# Designing a minibinder against Beggiatoa Small protein A

A glycine lies amid the strands of the binding site on Small protein A (TmRNA-binding) from Beggiatoa, leaving a gap between hydrophobic side chains and charged ones. The binder is a helical design of 66 residues. All structures and outcomes here are a structural model's predictions, plausible but untested by experiment.

Target sequence: MIRHFFLTLVFMFGLTACGGSPINQANYDKIADDMPYSEVVKILGEPTRKDSSGINVGGFGLSGTEAEWEVEGIKINVVFVNDKVKIKNFKKQ

Starting binder: NEEKEEIISTIKIYAEATARMIKRLYRELKGPKDGDDSKEKAAKAIFAIIKNLIGLILLIYQLLKA

Computed backbone of the complex, before any changes:
């Protein structure tokens, strides 16, 4: 009985949040230089597209990641070097 | 052994030069904010340069193994 009330509240909360994408200007502004990828994912969620390259040989490592978050009307690009934000871009379409 | 050291020094010089180019490009593109497309293009260019650097490092590693 009480369990149905909690499930109903959660369901109604989901309906009212249908326009509440985490991919927005406010969350974009939270992304800081040198922020690790995992922290960016906590803010924006999993990227729509992600491309990574890396090498680690003899204790020397270099990696790069480009991640893109896209919803209708908004696109965010972030480039990481060695798991740290180096450039970010917010685009309204 | 001296030849190996010369090759390693050359590879390091090229890798460092490429890294400086990336840093310089990043500085120049971050300065002017002309529009969303300009920063998006900068991000993609920087990532392409990093992919090329990784390829160079792999070639260096393969050379050292030879």
């Amino acid at each position: 009985m009480i369990r149905h009330f909690f499930l109903t509240l959660v369901f109604m909360f989901g309906l009212t949040a249908c326009g509440g994408s985490p991919i927005n200007q406010a969350n974009y502004d939270k992304i800081a230089d040198d922020m690790p990828y995992s922290e960016v994912v906590k803010i924006l969620g999993e990227p729509t597209r992600k491309d990574s390259s890396g090498i680690n040989v003899g204790g020397f490592g270099l990696s790069g990641t480009e991640a893109e978050w896209e919803v209708e009307g908004i696109k965010i690009n972030v480039v990481f070097v060695n798991d740290k934000v180096k450039i970010k871009n917010f685009k309204k379409q | 052994n001296e030849e190996k050291e010369e090759i390693i020094s050359t590879i390091k010089i090229y890798a460092e030069a490429t890294a400086r180019m990336i840093k310089r490009l990043y500085r120049e593109l971050k300065g002017p904010k002309d529009g969303d497309d300009s920063k998006e293009k900068a991000a993609k260019a920087i990532f392409a340069i990093i992919k090329n650097l990784i390829g160079l490092i792999l070639l260096i590693y393969q050379l050292l193994k030879a």

The binder's second helix lies across the strands, with F47 over that glycine, target G64. Binder I46, I50, I54, I57, L58 and Y61 meet a largely hydrophobic strip. Salt bridges join binder D37 to target K91, binder E40 to target K75 and K91, and binder K44 to target E66.

Each step mutates the best binder so far, called the reference, and is compared with it.

## Step 1: D to A at position 36, D to S at 37, K to Q at 39, E to R at 40

The result is a large predicted loss. The variant has no reliable pose, so the cause must be inferred. Three acidic side chains disappear from beside target K75 and K91, and the new arginine may repel those lysines.

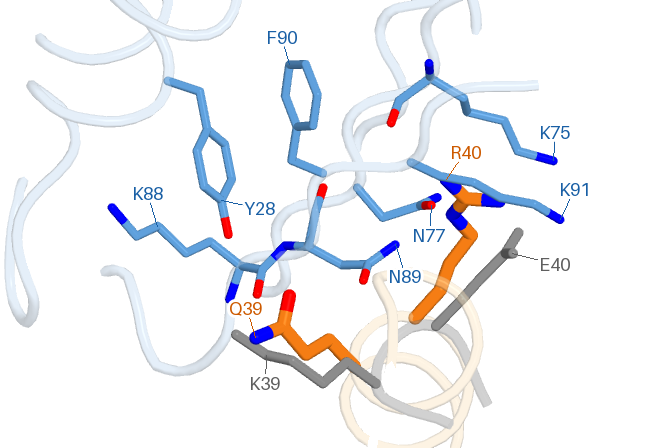
E to R at 40 and K to Q at 39, overlaid on the reference pose (old side chains gray, new orange), with target K75, N89 and K91 in blue. In every panel, a dashed line is a polar contact in that particular model; the discussion ignores those that don't recur across predictions.

## Step 2: D to S at position 36, E to D at 40

This pair brings a predicted loss, with the binder's placement uncertain. Aspartate keeps the charge of binder E40 but is one carbon shorter and may struggle to reach both target lysines. Serine also removes a charge beside target K91.

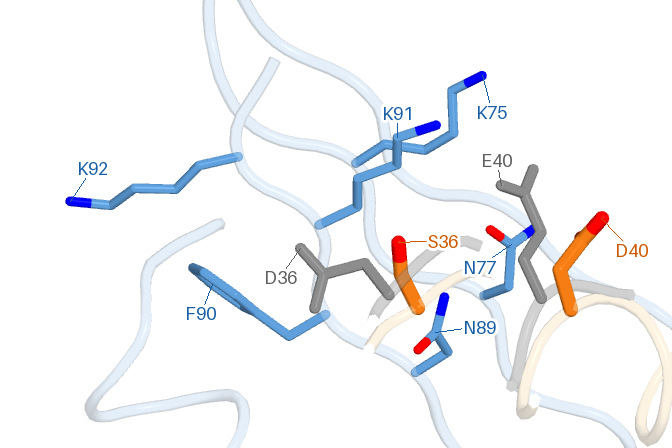
E to D at 40 and D to S at 36, near target K75, K91 and K92.

## Step 3: D to L at position 37, K to R at 39, K to Q at 51

A large predicted loss follows, without a dependable pose. Leucine cannot replace the salt bridge from binder D37 to target K91. The other mutations, beside target N89 and at the fringe of target D51 and S53, may contribute too.

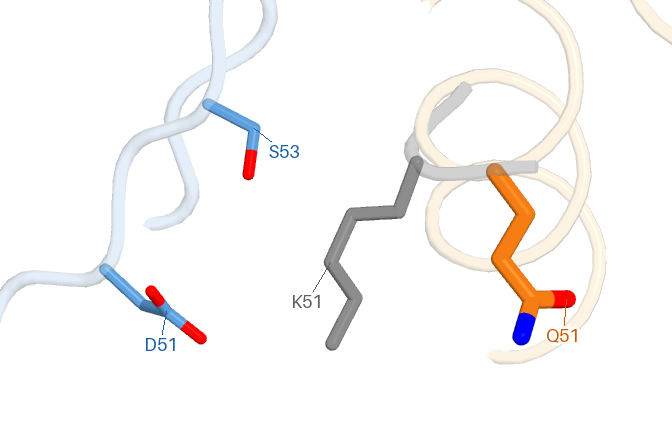
K to Q at 51, overlaid on the reference pose near target D51 and S53.

## Step 4: Y to F at position 26, D to Y at 36, K to R at 39, A to V at 43

Together these give a large predicted loss, and the new contacts are unresolved. Binder A43 sits against target I87, where a branched valine might crowd the interface. Tyrosine adds bulk near target K91, while binder Y26 has no stable target contact to lose.

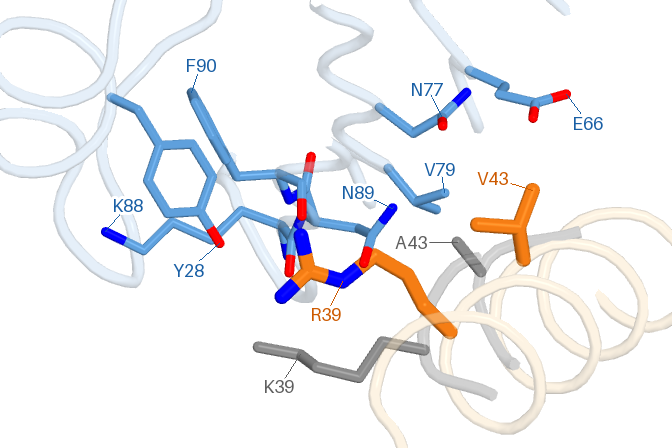
A to V at 43 and K to R at 39, overlaid on the reference pose near target V79, K88 and N89.

## Step 5: D to E at position 36, K to S at 51, I to A at 57

The predicted loss is large, and the binder cannot be placed reliably. In the reference, binder I57 nestles against target I55, F60 and L62. Alanine would cover much less of this hydrophobic patch, a plausible cause though not an isolated one.

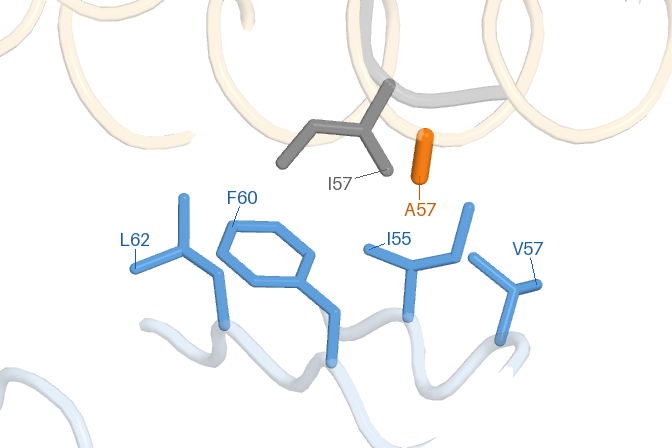
I to A at 57, overlaid on the reference pose near target I55, V57, F60 and L62.

## Step 6: F to N at position 47, I to W at 50, I to L at 57

This variant suffers a large predicted loss and finds no convincing pose. Asparagine lacks the broad ring that binder F47 lays over target G64 and its neighbours. Tryptophan may also be too big for the space against target V81.

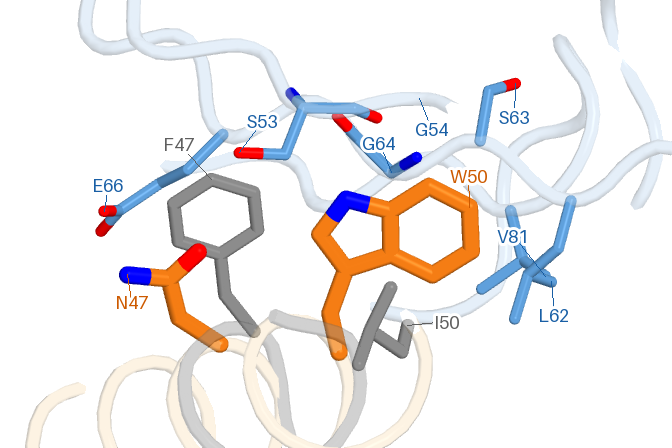
F to N at 47 and I to W at 50, overlaid on the reference pose near target L62, G64 and V81.

## Step 7: K to Y at position 39, K to S at 44, F to Q at 47, K to H at 51

Again the predicted loss is large and the pose uncertain. Removing both the binder's F47 ring and the lysine that pairs with target E66 probably weakens the middle of the interface. The starting design remains the reference.

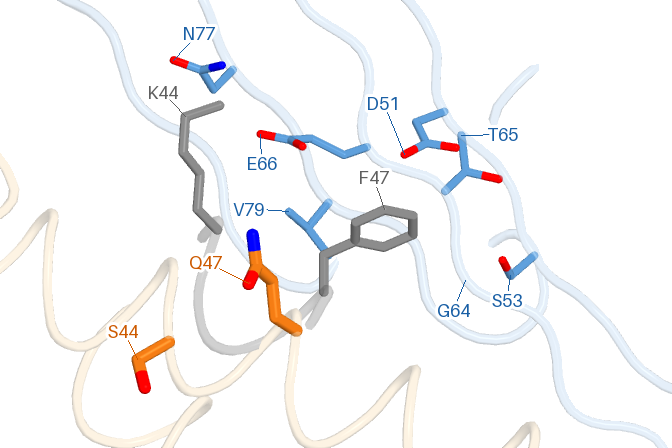
F to Q at 47 and K to S at 44, overlaid on the reference pose near target G64, T65 and E66.

## Step 8: P to G at position 32, A to G at 43, I to L at 46

These mutations yield a large predicted gain and are all carried forward. Where binder I46 rests on target I87, L46 reaches target V79 and V81 as well. Binder G43 only grazes the target, and dropping its methyl group may let the helix settle differently.

The binder's loop residue 32 has no lasting target contact in either form, but nearby D34 and G35 gain hydrogen bonds to target Y28 and N89, respectively. Binder Y61 leaves target V57. No single mutation can be credited.

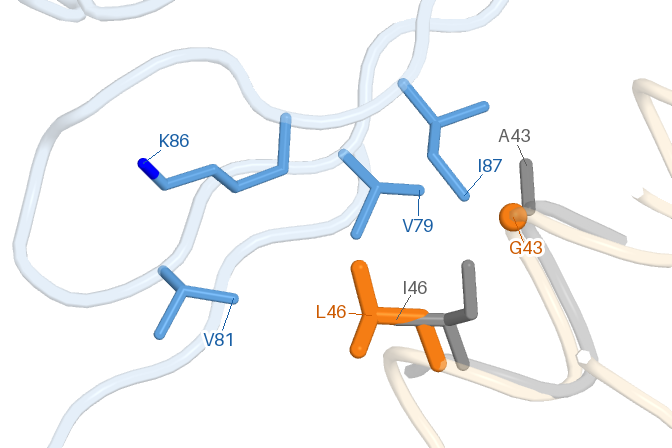
I to L at 46 and A to G at 43, near target V79, V81 and I87.

## Step 9: D to S at position 36, K to N at 39, A to K at 42

Against the new reference, this is a predicted loss. Binder S36 gains hydrogen bonds to target N89 and the F90 backbone, binder N39 gains one to the target's K88 backbone, and binder Y61 returns to target V57. Like the alanine it replaces, K42 merely brushes target I87. The binder's D34 and G35 contacts vanish, which may offset the additions.

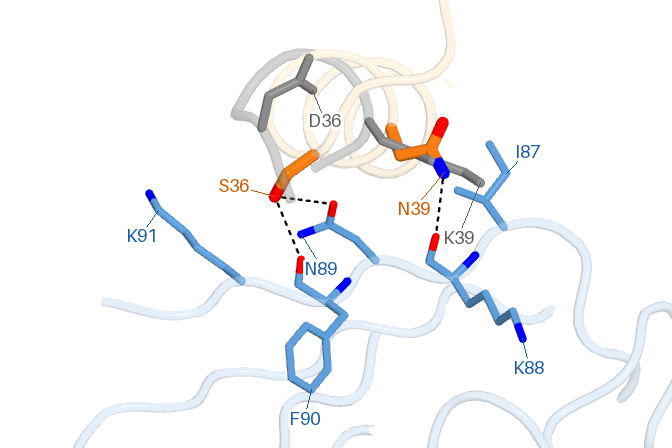
K to N at 39 and D to S at 36, near target K88, N89 and F90.

## Step 10: D to S at position 36, K to N at 39

The pair alone also gives a predicted loss, so the previous setback does not require K42. Binder N39 again bonds to the target's K88 backbone, but S36 makes only glancing contact, and the loop's links to target Y28 and N89 are again absent.

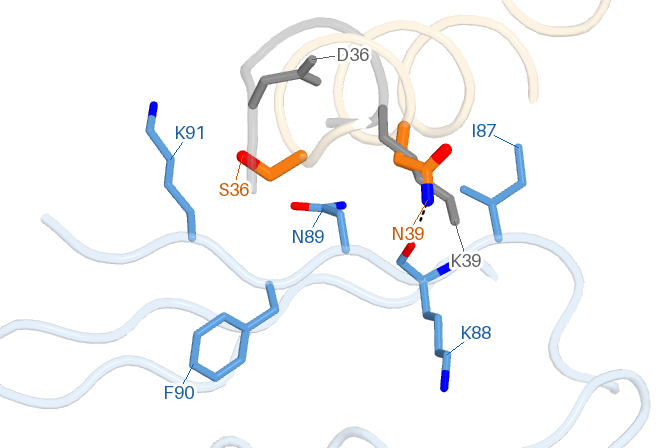
K to N at 39 and D to S at 36, beside the target strand from I87 to K91.

## Step 11: M to L at position 21, D to S at 36, K to N at 39, G to K at 55

This combination earns a predicted gain, and all four mutations enter the reference. Binder S36, N39 and the loop behave much as in step 10, while binder I50 adds contact with target G64.

The difference from that step is binder L21 and K55, neither of which steadily touches the target. Their joint benefit is presumably indirect, perhaps a firmer fold, since lysine suits a helix better than glycine does.

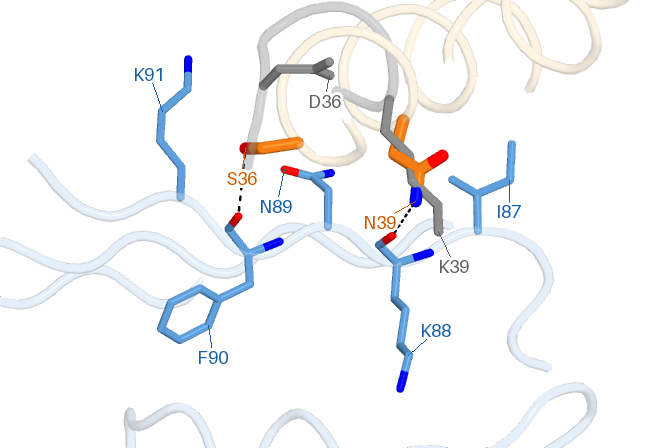
K to N at 39 and D to S at 36, alongside target K88, N89 and K91.

## Step 12: G to D at position 35, L to E at 58

Both mutations are kept after a predicted gain. Binder position 35 still has no stable partner, and E58 skims target I55 as leucine does in the reference. Binder S36 gains a hydrogen bond to target N89. Extra negative charge might complement the target's lysines, but the contacts explain little.

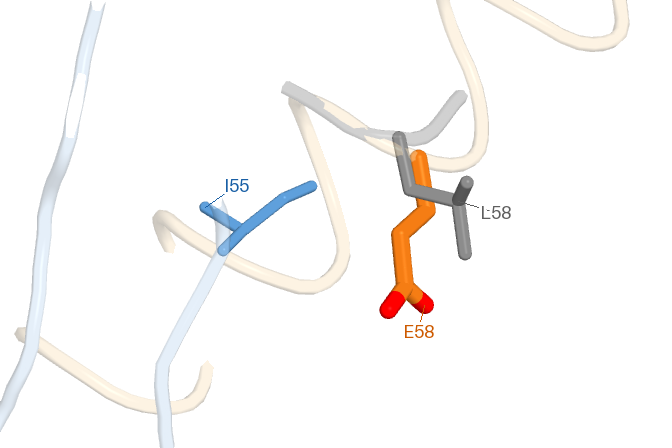
L to E at 58, beside target I55.

## Step 13: L to I at position 29, K to N at 65

The prediction is essentially unchanged, so the reference stays. Binder position 29 gives up a faint contact with target I87, and position 65 remains outside the interface. Binder D37 loses its salt bridge to target K91 at no evident net cost.

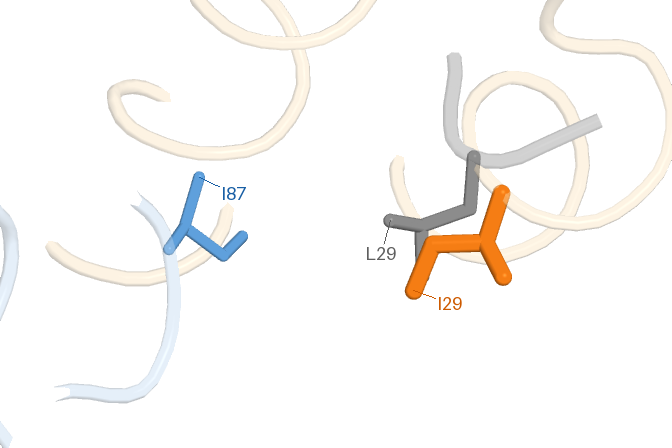
L to I at 29, near target I87.

## Step 14: D to E at position 37, N to K at 39

Neither gain nor loss is predicted, and the pair is not kept. Binder E37 brushes target N89 instead of pairing with target K91, again suggesting that this salt bridge is dispensable here. Either side chain at binder position 39 lies against target N89.

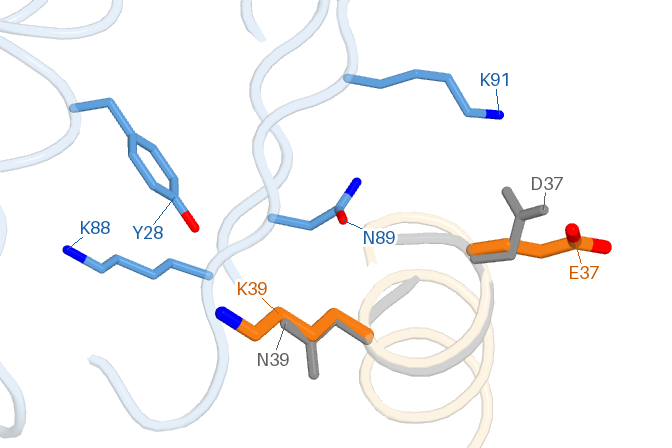
N to K at 39 and D to E at 37, near target N89 and K91.

## Step 15: A to K at position 42, A to L at 45, L to I at 53

The variant is predicted to be about level with the reference, which stands. Binder K42 and I53 firm up marginal contacts with target I87 and L62, respectively, while L45 finds no steady partner. Salt bridges from binder D37 to target K91 and binder E40 to target K75 disappear, possibly cancelling the added packing.

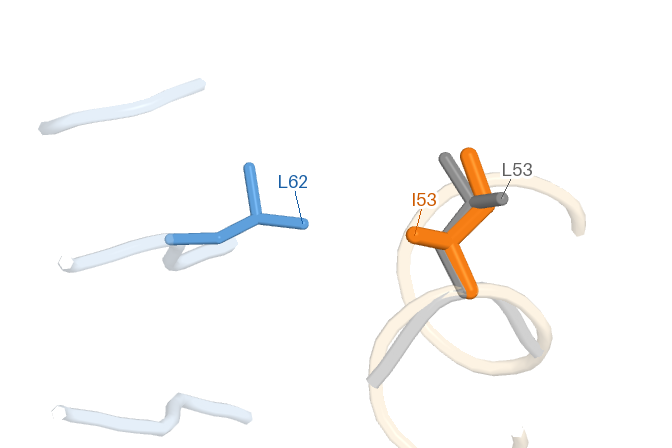
L to I at 53, beside target L62.

## Step 16: L to F at position 46, E to N at 58

A large predicted loss rules this pair out. Binder F46 meets the same target V79, V81 and I87 as leucine, N58 settles against target I55, and binder K51 even gains a salt bridge to target D51. However, binder S36 loses both hydrogen bonds, and N39 parts from target N89. The bulkier ring may shift the helix, though its effect cannot be separated from that of N58.

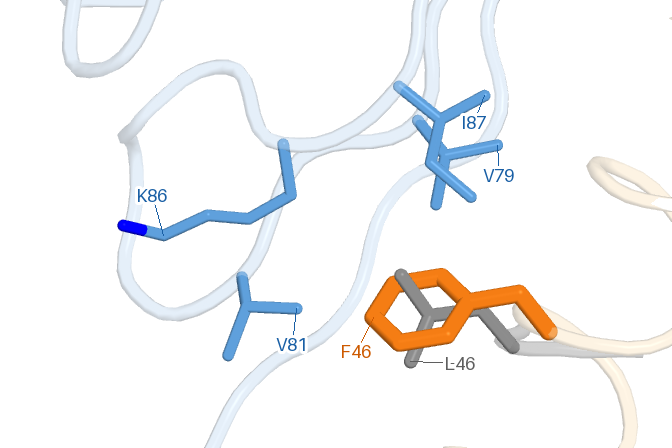
L to F at 46, near target V79, V81 and I87.

## Step 17: K to R at position 44, I to V at 50, K to R at 51, L to W at 53

These mutations produce a large predicted loss. Binder R44 keeps the salt bridge to target E66, V50 still meets target L62 and V81, and R51 and W53 make fuller contact with target S53 and L62. Yet binder S36 loses its bond to target N89, and E40 its bridge to target K75. Less bulk at 50 and more at 53 may tilt the helix, but the cause is unclear.

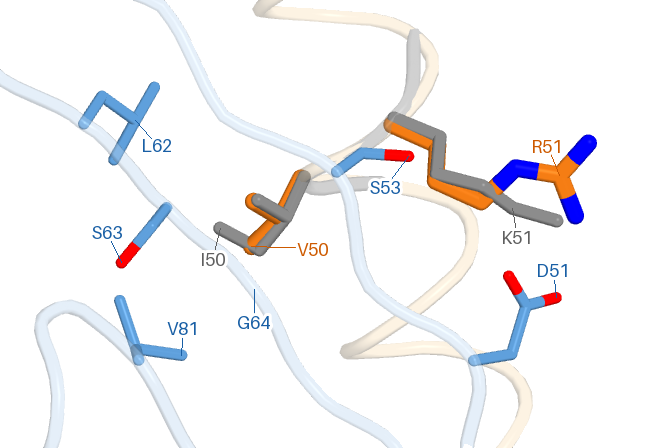
I to V at 50 and K to R at 51, near target S53, L62 and V81.

## The resulting design

The best design comes from step 12. It combines the mutations of steps 8, 11 and 12 for a large predicted gain over the start, with a confidently modelled interface.

Final binder: NEEKEEIISTIKIYAEATARLIKRLYRELKGGKDDSDSNEKAGKALFAIIKNLIKLIELIYQLLKA

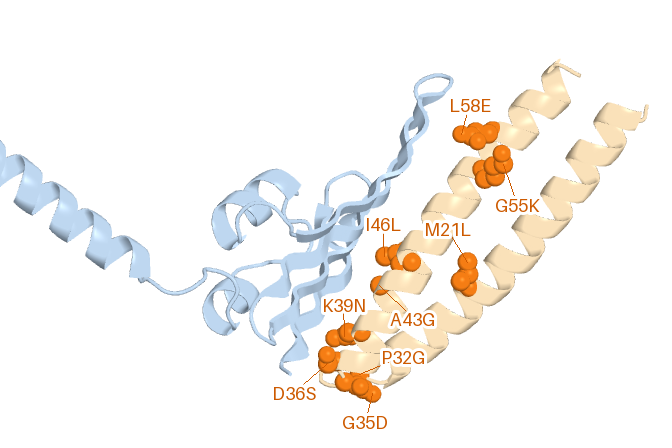
The final complex, with the target pale blue, the binder pale orange and side chains that differ from the start as orange spheres.

## What this target wants from a binder

The predictions favor a helix with a hydrophobic face along the target's strands. Binder L46 covers target V79, V81 and I87, with a tiny glycine one turn away at 43, and the aromatic F47 lies over target G64. Binder isoleucines at 50, 54 and 57, followed by Y61, continue across target V81, L62, I55, F60 and V57.

At the polar end, they favor glutamate at binder position 40 for target K75 and K91, and a positive side chain at 44 for target E66. Binder S36 supplies hydrogen bonds in the final model, although it accompanies a gain only alongside other mutations. Positions 37 and 39 tolerate some variation, and residues outside the interface can matter too.

The predictions disfavor variants that strip the acidic cluster, make position 47 polar, shrink 57, resize 50, or add bulk at 43 or an aromatic ring at 46. Each of these changes comes with other mutations, so the individual warnings are inferences. Added contacts alone do not ensure stronger predicted binding.